Client: The target is a DUF2087 domain-containing protein from Planctomycetota.
Target sequence: MAAGRDSVQIKRIRNEVLVALRTVYPAAMQADQIMRSLLPLFPTLEFDAFRRDLHYLLEKGYLLRVVSEHEADERLTAWRRRWFRLSVTGMEIADELITDPALSDS
Starting antibody Fv, each chain numbered sequentially from its first residue: VH: QVQLQQSGPELVRPGVSVKISCKGSGYTSTRSSTHWVKQSHAESLEWIGVISFYDDGTNYNQKFKDKATMTVDISSSTAYLELARLTSEDSAIYYCARFTYYYGLNIYWGQGTLVTVSS VL: DIVMTQTPKFLLVSAGDKVTITCKASQSVSLLVTWYQQKPGQSPKLLIYYTSNRHTGVPDRFTGSGYGTDFTFTISTVQAEDLAVYFCQQLYRSPYTFGGGTKVEIK

Folding the sequences together gives this model.
């Protein structure tokens, strides 16, 4: 366990992002607020590592970025302030994680 | 199903240290964190800090940084809180609270450990 | 530190009454508020997490709402076994501070 993040912990962090967003579905949360919801379990989580987890979930199609009309150029908004919600696929995955604990630990 | 058993009450003199344990059973997953909380009286709960079983990572309330030291023993699913250089102001009930994500956020509390510092 | 101001400090009510408890945070804590029940001589027990989500086994009469700085906890029809001190806690930014508690007594 001396090098990098544990692959099991990475999976659990990614799964807990989905679970956190499921509690507010269909609303969105800012990236910083999602990370803060995980800090009581993962107190050493850093935003740069977390941003990579969000990016992964976006590429999987489990998250959607929500862009407000007040964002003139969405590419210029800092990652911490970007809003994300679950896609329908992400919501279905989160529901499976909630009902099948083996999926979240394996 | 999760049960947390804390070590028994402590009656000590000022200036000594005490080490409180919090052992998990029934649900022995080390994929959790333990928070420590001080209750000085019925309406006073203070957060001391958190330690992760994943990587021993800690975060301390600065108020307790020089008072408290948190450690874990992963193999026994036990968290420890050591309180140093005790004074009468440290007399309180100390709780462990174990945080885990399993069908949402779960927070399980130990039964509390009474620490009494008598002059 | 984020200060959680909990009101009222004390309620004396009759069985069947509605109980409302408020926590106000000194700065935004998003939705990251938990509510605990501590019955006499017992450890705290989680009732509600993330403002409005009931923990497993918590009866429907317990509800929560809020966002940002203003949070409300409600017992819709209080029962004799609800005699306890109730606490809020913010989980947004360490130190994860608690409200000062509300003692609920039943006539």
């Amino acid at each position: 366990m001396a090098a990098g993040r544990d692959s099991v912990q990475i999976k659990r962090i990614r799964n807990e992002v989905l679970v956190a967003l499921r509690t507010v579905y269909p609303a969105a949360m800012q990236a910083d607020q999602i990370m803060r919801s995980l800090l009581p379990l993962f107190p050493t989580l850093e935003f740069d590592a977390f941003r990579r987890d969000l990016h992964y979930l976006l590429e999987k199609g489990y998250l959607l970025r929500v862009v407000s009309e007040h964002e003139a150029d969405e590419r210029l908004t800092a990652w911490r302030r970007r809003w994300f919600r679950l896609s329908v696929t992400g919501m279905e995955i989160a529901d499976e994680l909630i009902t099948d604990p083996a999926l979240s630990d394996s | 199903q999760v049960q947390l058993q804390q070590s028994g009450p402590e009656l000590v003199r000022p200036g000594v240290s005490v080490k409180i344990s919090c052992k998990g059973s029934g649900y022995t997953s080390t994929r959790s964190s333990t928070h420590w909380v001080k209750q000085s009286h019925a309406e006073s709960l203070e957060w001391i800090g958190v330690i992760s079983f994943y990587d021993d990572g800690t975060n301390y309330n600065q108020k307790f940084k020089d008072k408290a030291t948190m450690t874990v023993d992963i193999s026994s699913s036990t968290a420890y809180l050591e309180l140093a250089r005790l004074t009468s102001e440290d007399s309180a009930i100390y709780y462990c609270a174990r945080f885990t994500y399993y069908y949402g956020l779960n927070i399980y509390w130990g039964q509390g450990t009474l620490v009494t510092v008598s002059s | 530190d984020i200060v959680m101001t909990q009101t009222p400090k004390f309620l004396l009510v009759s069985a069947g009454d509605k109980v409302t408890i408020t926590c106000k945070a000194s700065q935004s804590v998003s939705l990251l508020v938990t509510w605990y029940q501590q019955k006499p001589g017992q450890s705290p027990k989680l009732l509600i997490y993330y403002t409005s989500n009931r923990h497993t086994g918590v009866p429907d009469r317990f509800t929560g709402s809020g966002y940002g700085t203003d949070f409300t906890f409600t017992i819709s029809t209080v029962q004799a076994e609800d005699l306890a001190v109730y606490f809020c806690q913010q989980l947004y930014r360490s130190p994860y501070t608690f409200g000062g508690g509300t003692k609920v007594e039943i006539k």
Nothing here is measured in a laboratory: the structures are computed, and each effect is called from how a structure prediction model scores the interface.
The first variant is light-chain Y96I, in CDR-L3. How does it fare?

Consultant: It scores far below the template, which stays as it is. In the template, Tyr96 lies against the target's Pro40. The variant has no reliably placed interface, so there are no new contacts to read. A plausible reason is that isoleucine lacks the aromatic ring that suits a proline surface.

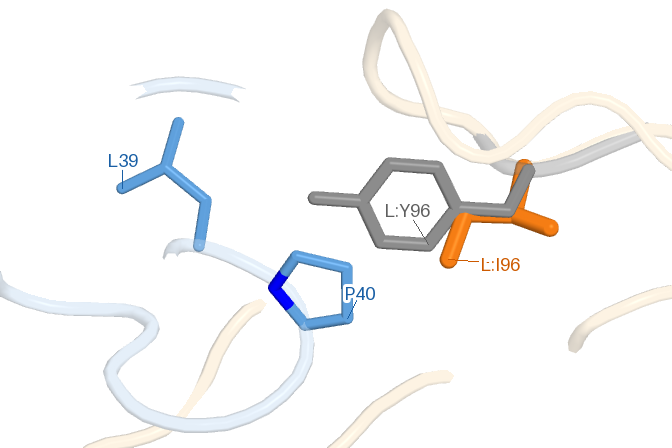
Light-chain Y96I laid onto the template's pose, with the old side chain in gray, the new one in orange and the target's Leu39 and Pro40 in blue. These views use one predicted model apiece and draw its polar contacts as dashes; the text follows the consensus of the predictions, so the two can differ.

Client: Next is a CDR-L3 pair, light-chain Y92I/Y96L. What does the calculation say?

Consultant: The pair is disfavored, and the template is kept. Tyr92 rests on the target's Arg36 and hydrogen-bonds to it through its own backbone, while Tyr96 covers Pro40. Neither replacement is placed with confidence. Losing two aromatic rings probably hurts, but the pair can't show which loss matters more.

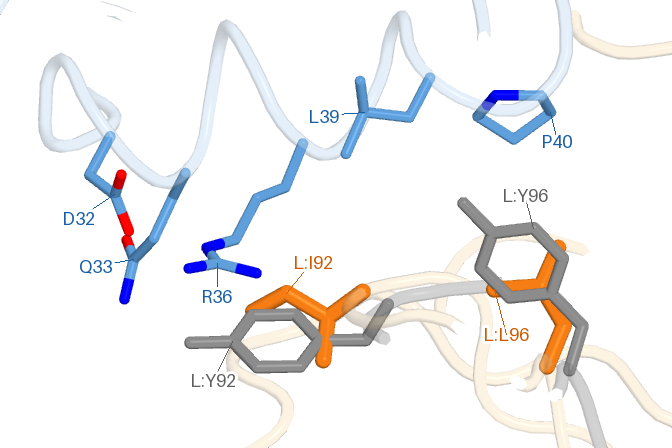
Light-chain Y92I/Y96L, with the target's Asp32, Gln33, Arg36, Leu39 and Pro40.

Client: Heavy-chain Y101W sits in CDR-H3. Where does it rank?

Consultant: Level with the template, so the substitution is not carried forward. Tyr101 touches the target's Glu16, Leu38 and Leu41, and its side chain hydrogen-bonds to the backbone of Ser37. Trp101 gives up that bond and lies on Ala20 and Leu41 instead. The large nonpolar surface of tryptophan may make up for the lost polar contact.

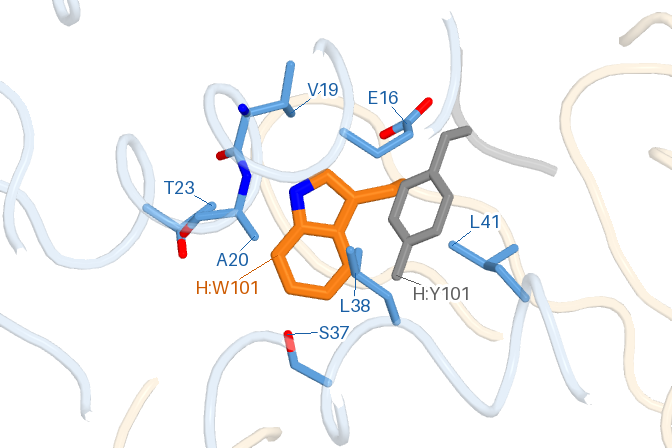
Heavy-chain Y101W, with the target's Glu16, Val19, Ala20, Thr23, Ser37, Leu38 and Leu41.

Client: What about one substitution in each chain, heavy-chain S52Y in CDR-H2 with light-chain Y92D in CDR-L3?

Consultant: Predicted binding is greatly reduced, and the template stands. Ser52 sits against the target's Pro43, and Tyr92 against Arg36. Neither new side chain gets a trustworthy position. Tyrosine may be too bulky at position 52, though the loss of Tyr92 could equally be to blame. The opposite charge that aspartate offers Arg36 does not rescue the pair.

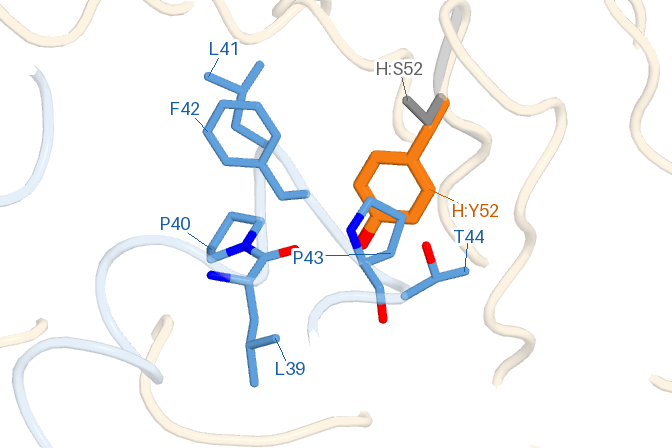
Heavy-chain S52Y laid onto the template's pose, with the target's Leu39, Pro40, Leu41, Phe42, Pro43 and Thr44.

Client: Heavy-chain Y54R is in CDR-H2. Is it favored?

Consultant: No, it ranks worse, and Tyr54 is retained. That tyrosine spans the target's Arg12, Leu41 and Phe42. Arg54 leaves all three and forms a salt bridge with Asp6, while Tyr101 loses its contact with Leu38. One charge pair seems a poor exchange for an aromatic ring on a largely nonpolar patch.

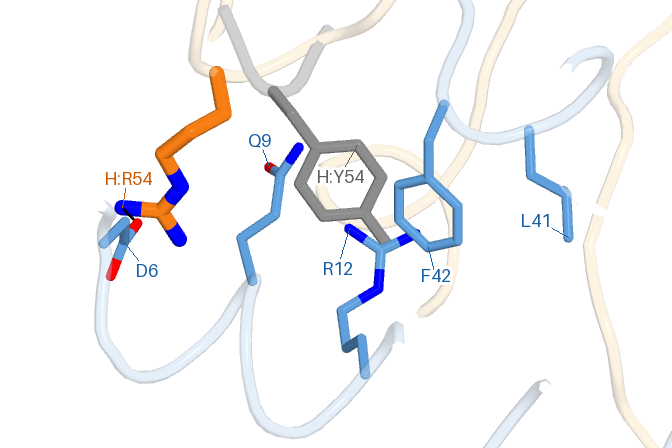
Heavy-chain Y54R, with the target's Asp6, Gln9, Arg12, Leu41 and Phe42.

Client: Light-chain L32I/N53R changes CDR-L1 and CDR-L2 together. What is the effect?

Consultant: Predicted binding is unchanged, so neither substitution is adopted. Ile32 keeps leucine's contacts with the target's Arg36 and Ser37, as expected from two side chains so alike. Arg53 touches Thr23 more firmly than Asn53 does, but nearby Tyr50 loses its hydrogen bond to the backbone of Ser37.

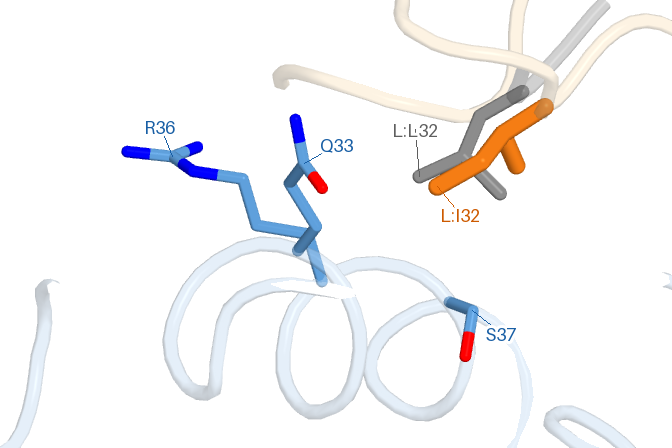
Light-chain L32I, with the target's Gln33, Arg36 and Ser37.

Client: Heavy-chain Y102F removes a hydroxyl in CDR-H3. Does the score move?

Consultant: It barely shifts, and the template keeps Tyr102. Both the tyrosine and the phenylalanine sit against the target's Pro101, so the hydroxyl appears dispensable. Elsewhere, heavy-chain Tyr54 loses its contact with Leu41.

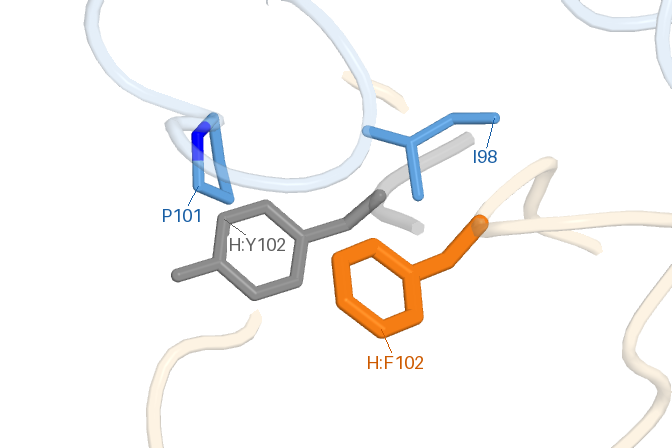
Heavy-chain Y102F, with the target's Ile98 and Pro101.

Client: Now heavy-chain Y101L in CDR-H3 with light-chain L31M in CDR-L1. How does the pair compare?

Consultant: It scores above the template and replaces it, so both substitutions carry forward. Leu101 keeps the contacts with the target's Glu16 and Leu41 but gives up Leu38 and the hydrogen bond to Ser37. Met31 shifts from Val24 to Met29. Both new side chains are nonpolar and meet nonpolar target residues, which may help, but the gain can't be assigned to either one.

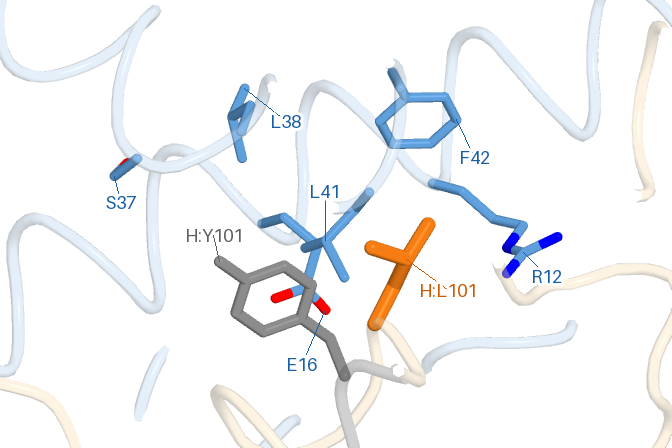
Heavy-chain Y101L, with the target's Arg12, Glu16, Ser37, Leu38, Leu41 and Phe42.

Client: On that template, what does heavy-chain S33L/L105E do, in CDR-H1 and CDR-H3?

Consultant: It ranks far worse, and the template is unchanged. Ser33 hydrogen-bonds through its side chain to the backbone of the target's Pro40 and also touches Leu41. Leu105 makes only slight contact with Leu41. The variant has no dependable pose. Leucine cannot make serine's hydrogen bond, which may contribute, but glutamate at 105 is a second suspect.

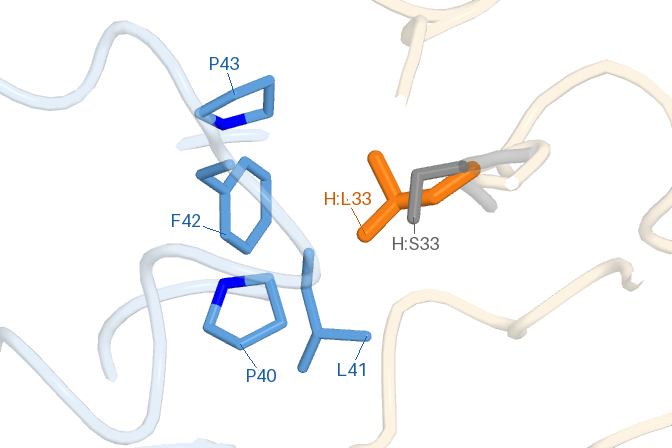
Heavy-chain S33L laid onto the template's pose, with the target's Pro40, Leu41, Phe42 and Pro43.

Client: Light-chain S30G takes a side chain out of CDR-L1. Where does that leave the score?

Consultant: Above the template, so Gly30 is carried forward. Position 30 only grazes the target's Gln33, both before and after. The visible change is next door, where light-chain Leu32 now reaches Gln33. Glycine's missing side chain may let the loop settle differently. This substitution is made alone, so the gain is its own.

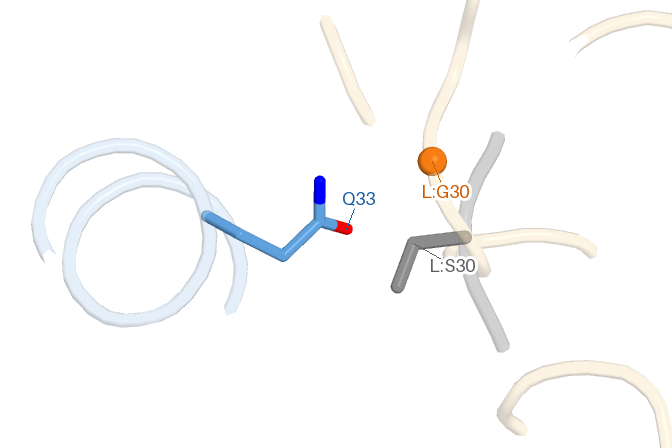
Light-chain S30G, with the target's Gln33.

Client: Heavy-chain Y102S shortens a CDR-H3 side chain. Does the calculation care?

Consultant: Hardly at all: the variant ranks with the template, which is kept. In the current template, Tyr102 has no lasting contact with the target, and neither does Ser102. With nothing to lose there, a neutral result is unsurprising.

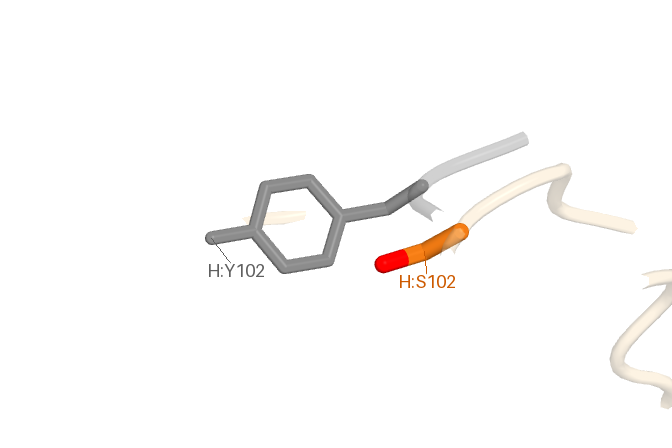
Heavy-chain Y102S, with no target residue close enough to be drawn.

Client: What happens with heavy-chain S32I, in CDR-H1?

Consultant: Predicted binding falls sharply, and Ser32 stays. That serine only brushes the target's Leu41, and Ile32 holds no lasting contact. Heavy-chain Tyr54 also swaps Arg12 for Asp6. These shifts look too small to explain so large a drop.

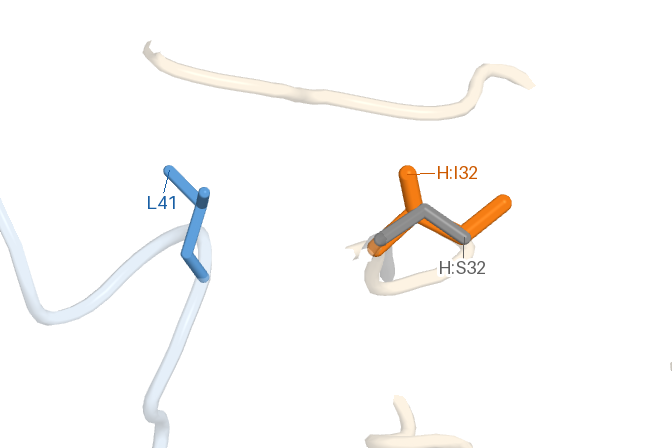
Heavy-chain S32I, with the target's Leu41.

Client: Heavy-chain Y54F/Y103K pairs CDR-H2 with CDR-H3. How does it rank?

Consultant: Better than the template, so both substitutions are adopted. Tyr54 touches the target's Arg12 and Phe42; Phe54 keeps only Phe42. Tyr103 contacts Asp95 and hydrogen-bonds to both that residue's backbone and Glu96, whereas Lys103 just skims Val19 and Glu96. Lysine's positive charge may suit this acidic stretch, but the two effects are not separated.

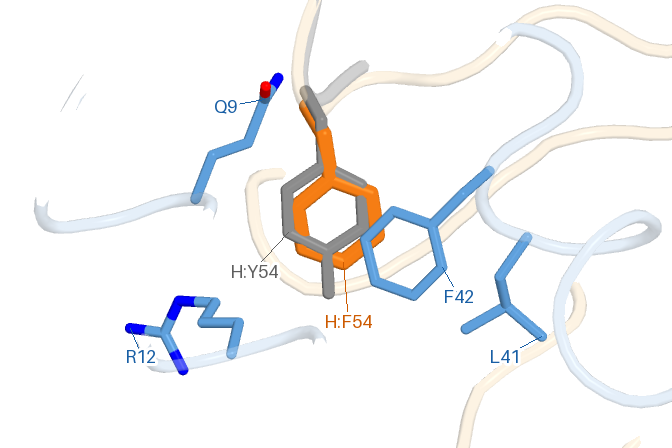
Heavy-chain Y54F, with the target's Gln9, Arg12, Leu41 and Phe42.

Client: With those in place, what of heavy-chain F99H/Y102S, both in CDR-H3?

Consultant: The score is essentially the same, and the template does not change. Phe99 sits on the target's Pro40, while His99 makes only light contact with Pro40 and Leu41. Tyr102 has a faint contact with Glu96 that serine drops. The contacts weaken without a matching fall in score, and they don't show why.

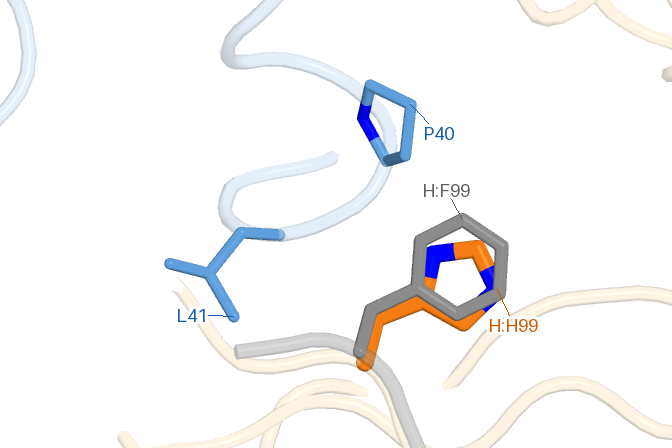
Heavy-chain F99H, with the target's Pro40 and Leu41.

Client: Light-chain N53K is in CDR-L2. Is it an improvement?

Consultant: Predicted binding is unchanged, so Asn53 remains. Asparagine only grazes the target's Thr23, whereas Lys53 lies against it and hydrogen-bonds to its backbone. Light-chain Tyr92, however, loses a hydrogen bond to Arg36. The gain and the loss may roughly cancel.

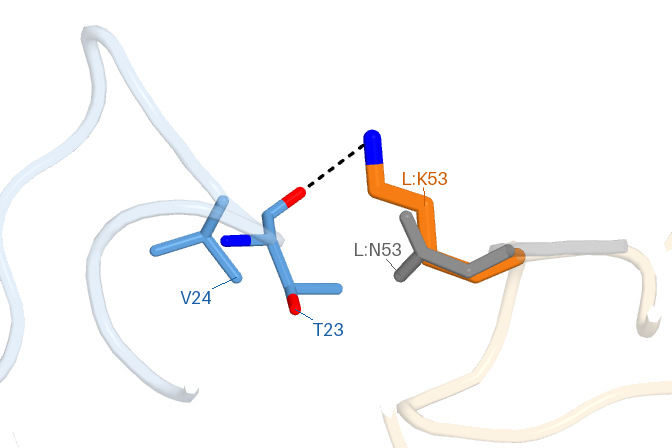
Light-chain N53K, with the target's Thr23 and Val24.

Client: And the same light-chain N53K combined with heavy-chain G104I in CDR-H3?

Consultant: This too is level with the template, and neither substitution is kept. Lys53 makes the same contacts with the target's Thr23. Gly104 lightly meets Val19 and Thr23, and Ile104 only Val19. Heavy-chain Leu101 gains Val19, but light-chain Met31 loses its backbone hydrogen bond to Gln33, so again there may be a trade.

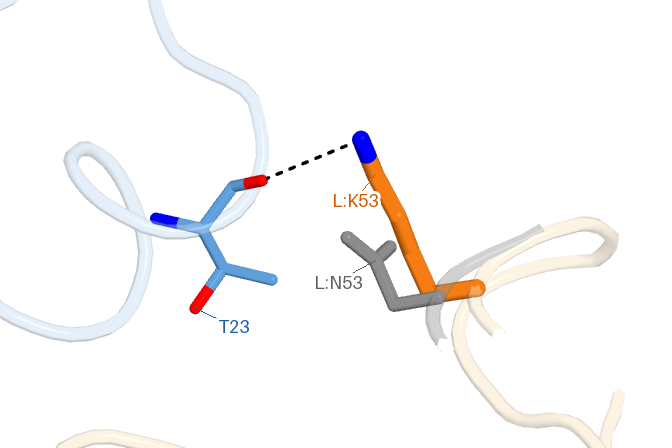
Light-chain N53K, from the variant that also carries heavy-chain G104I, with the target's Thr23.

Client: Heavy-chain S33F puts an aromatic ring in CDR-H1. What is the result?

Consultant: It is strongly disfavored, and the template keeps Ser33. The serine's hydrogen bond to the backbone of the target's Pro40 and its contact with Leu41 have no reliable counterpart in the variant. Phenylalanine is much larger and cannot make that bond, which probably accounts for the fall.

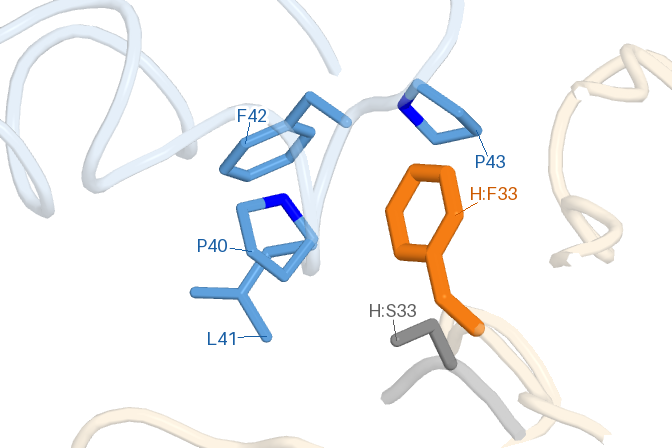
Heavy-chain S33F, with the target's Pro40, Leu41, Phe42 and Pro43.

Client: How does heavy-chain Y102S do by itself on the current template?

Consultant: It matches the template, so Tyr102 is left in place. The tyrosine has only a faint contact with the target's Glu96, and Ser102 has none that lasts. So weak a contact probably contributes little.

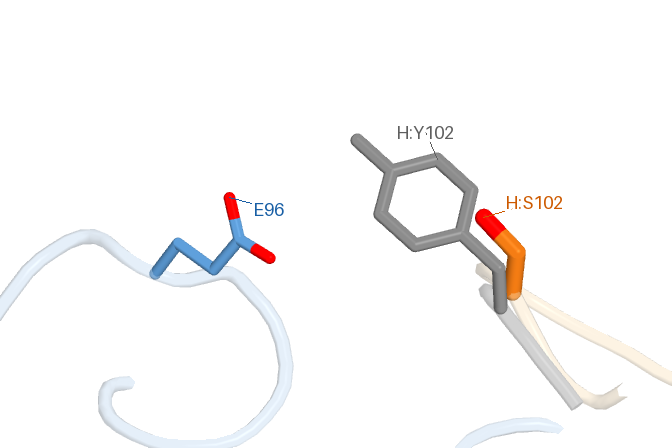
Heavy-chain Y102S, with the target's Glu96.

Client: Which design leads overall?

Consultant: The template that emerges from heavy-chain Y54F/Y103K. It also carries heavy-chain Y101L and light-chain S30G and L31M, and it scores far above the starting design. Its modelled interface is held with moderate confidence.
Leading design: VH: QVQLQQSGPELVRPGVSVKISCKGSGYTSTRSSTHWVKQSHAESLEWIGVISFFDDGTNYNQKFKDKATMTVDISSSTAYLELARLTSEDSAIYYCARFTLYKGLNIYWGQGTLVTVSS VL: DIVMTQTPKFLLVSAGDKVTITCKASQSVGMLVTWYQQKPGQSPKLLIYYTSNRHTGVPDRFTGSGYGTDFTFTISTVQAEDLAVYFCQQLYRSPYTFGGGTKVEIK

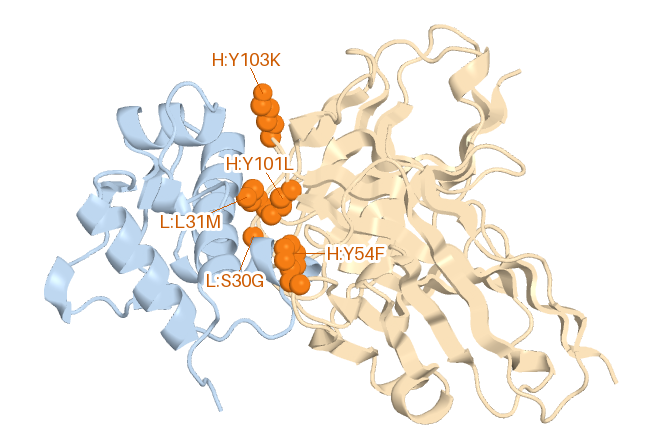
The whole final complex, with the target in pale blue, the binder in pale orange and the side chains that differ from the start as orange spheres.

Client: What does this target want from a binder?

Consultant: The predictions favor a close fit around the target's Pro40, Leu41 and Phe42. Heavy-chain position 33 needs a small, polar serine that can bond to the backbone of Pro40. Phenylalanine there is strongly disfavored, and leucine fails in a pair. Position 32 also prefers serine to isoleucine, for reasons the contacts leave open. Light-chain position 96 calls for tyrosine against Pro40, since isoleucine alone costs a great deal.

Heavy-chain position 54 wants an aromatic ring on Phe42. Arginine ranks worse, while phenylalanine appears only in a favored pair. Position 101 accepts nonpolar side chains: tryptophan is neutral, and leucine belongs to another favored pair. Light-chain glycine at 30 helps by itself. Light-chain Tyr92, beside Arg36, is best kept, although its replacements are tried only in disfavored pairs.

Heavy-chain position 102 and light-chain position 53 are tolerant, so changes there promise little. What to avoid is bulk at heavy-chain 33, charge in place of the ring at 54, and loss of the ring at light-chain 96. Whether any of these designs truly binds remains unknown.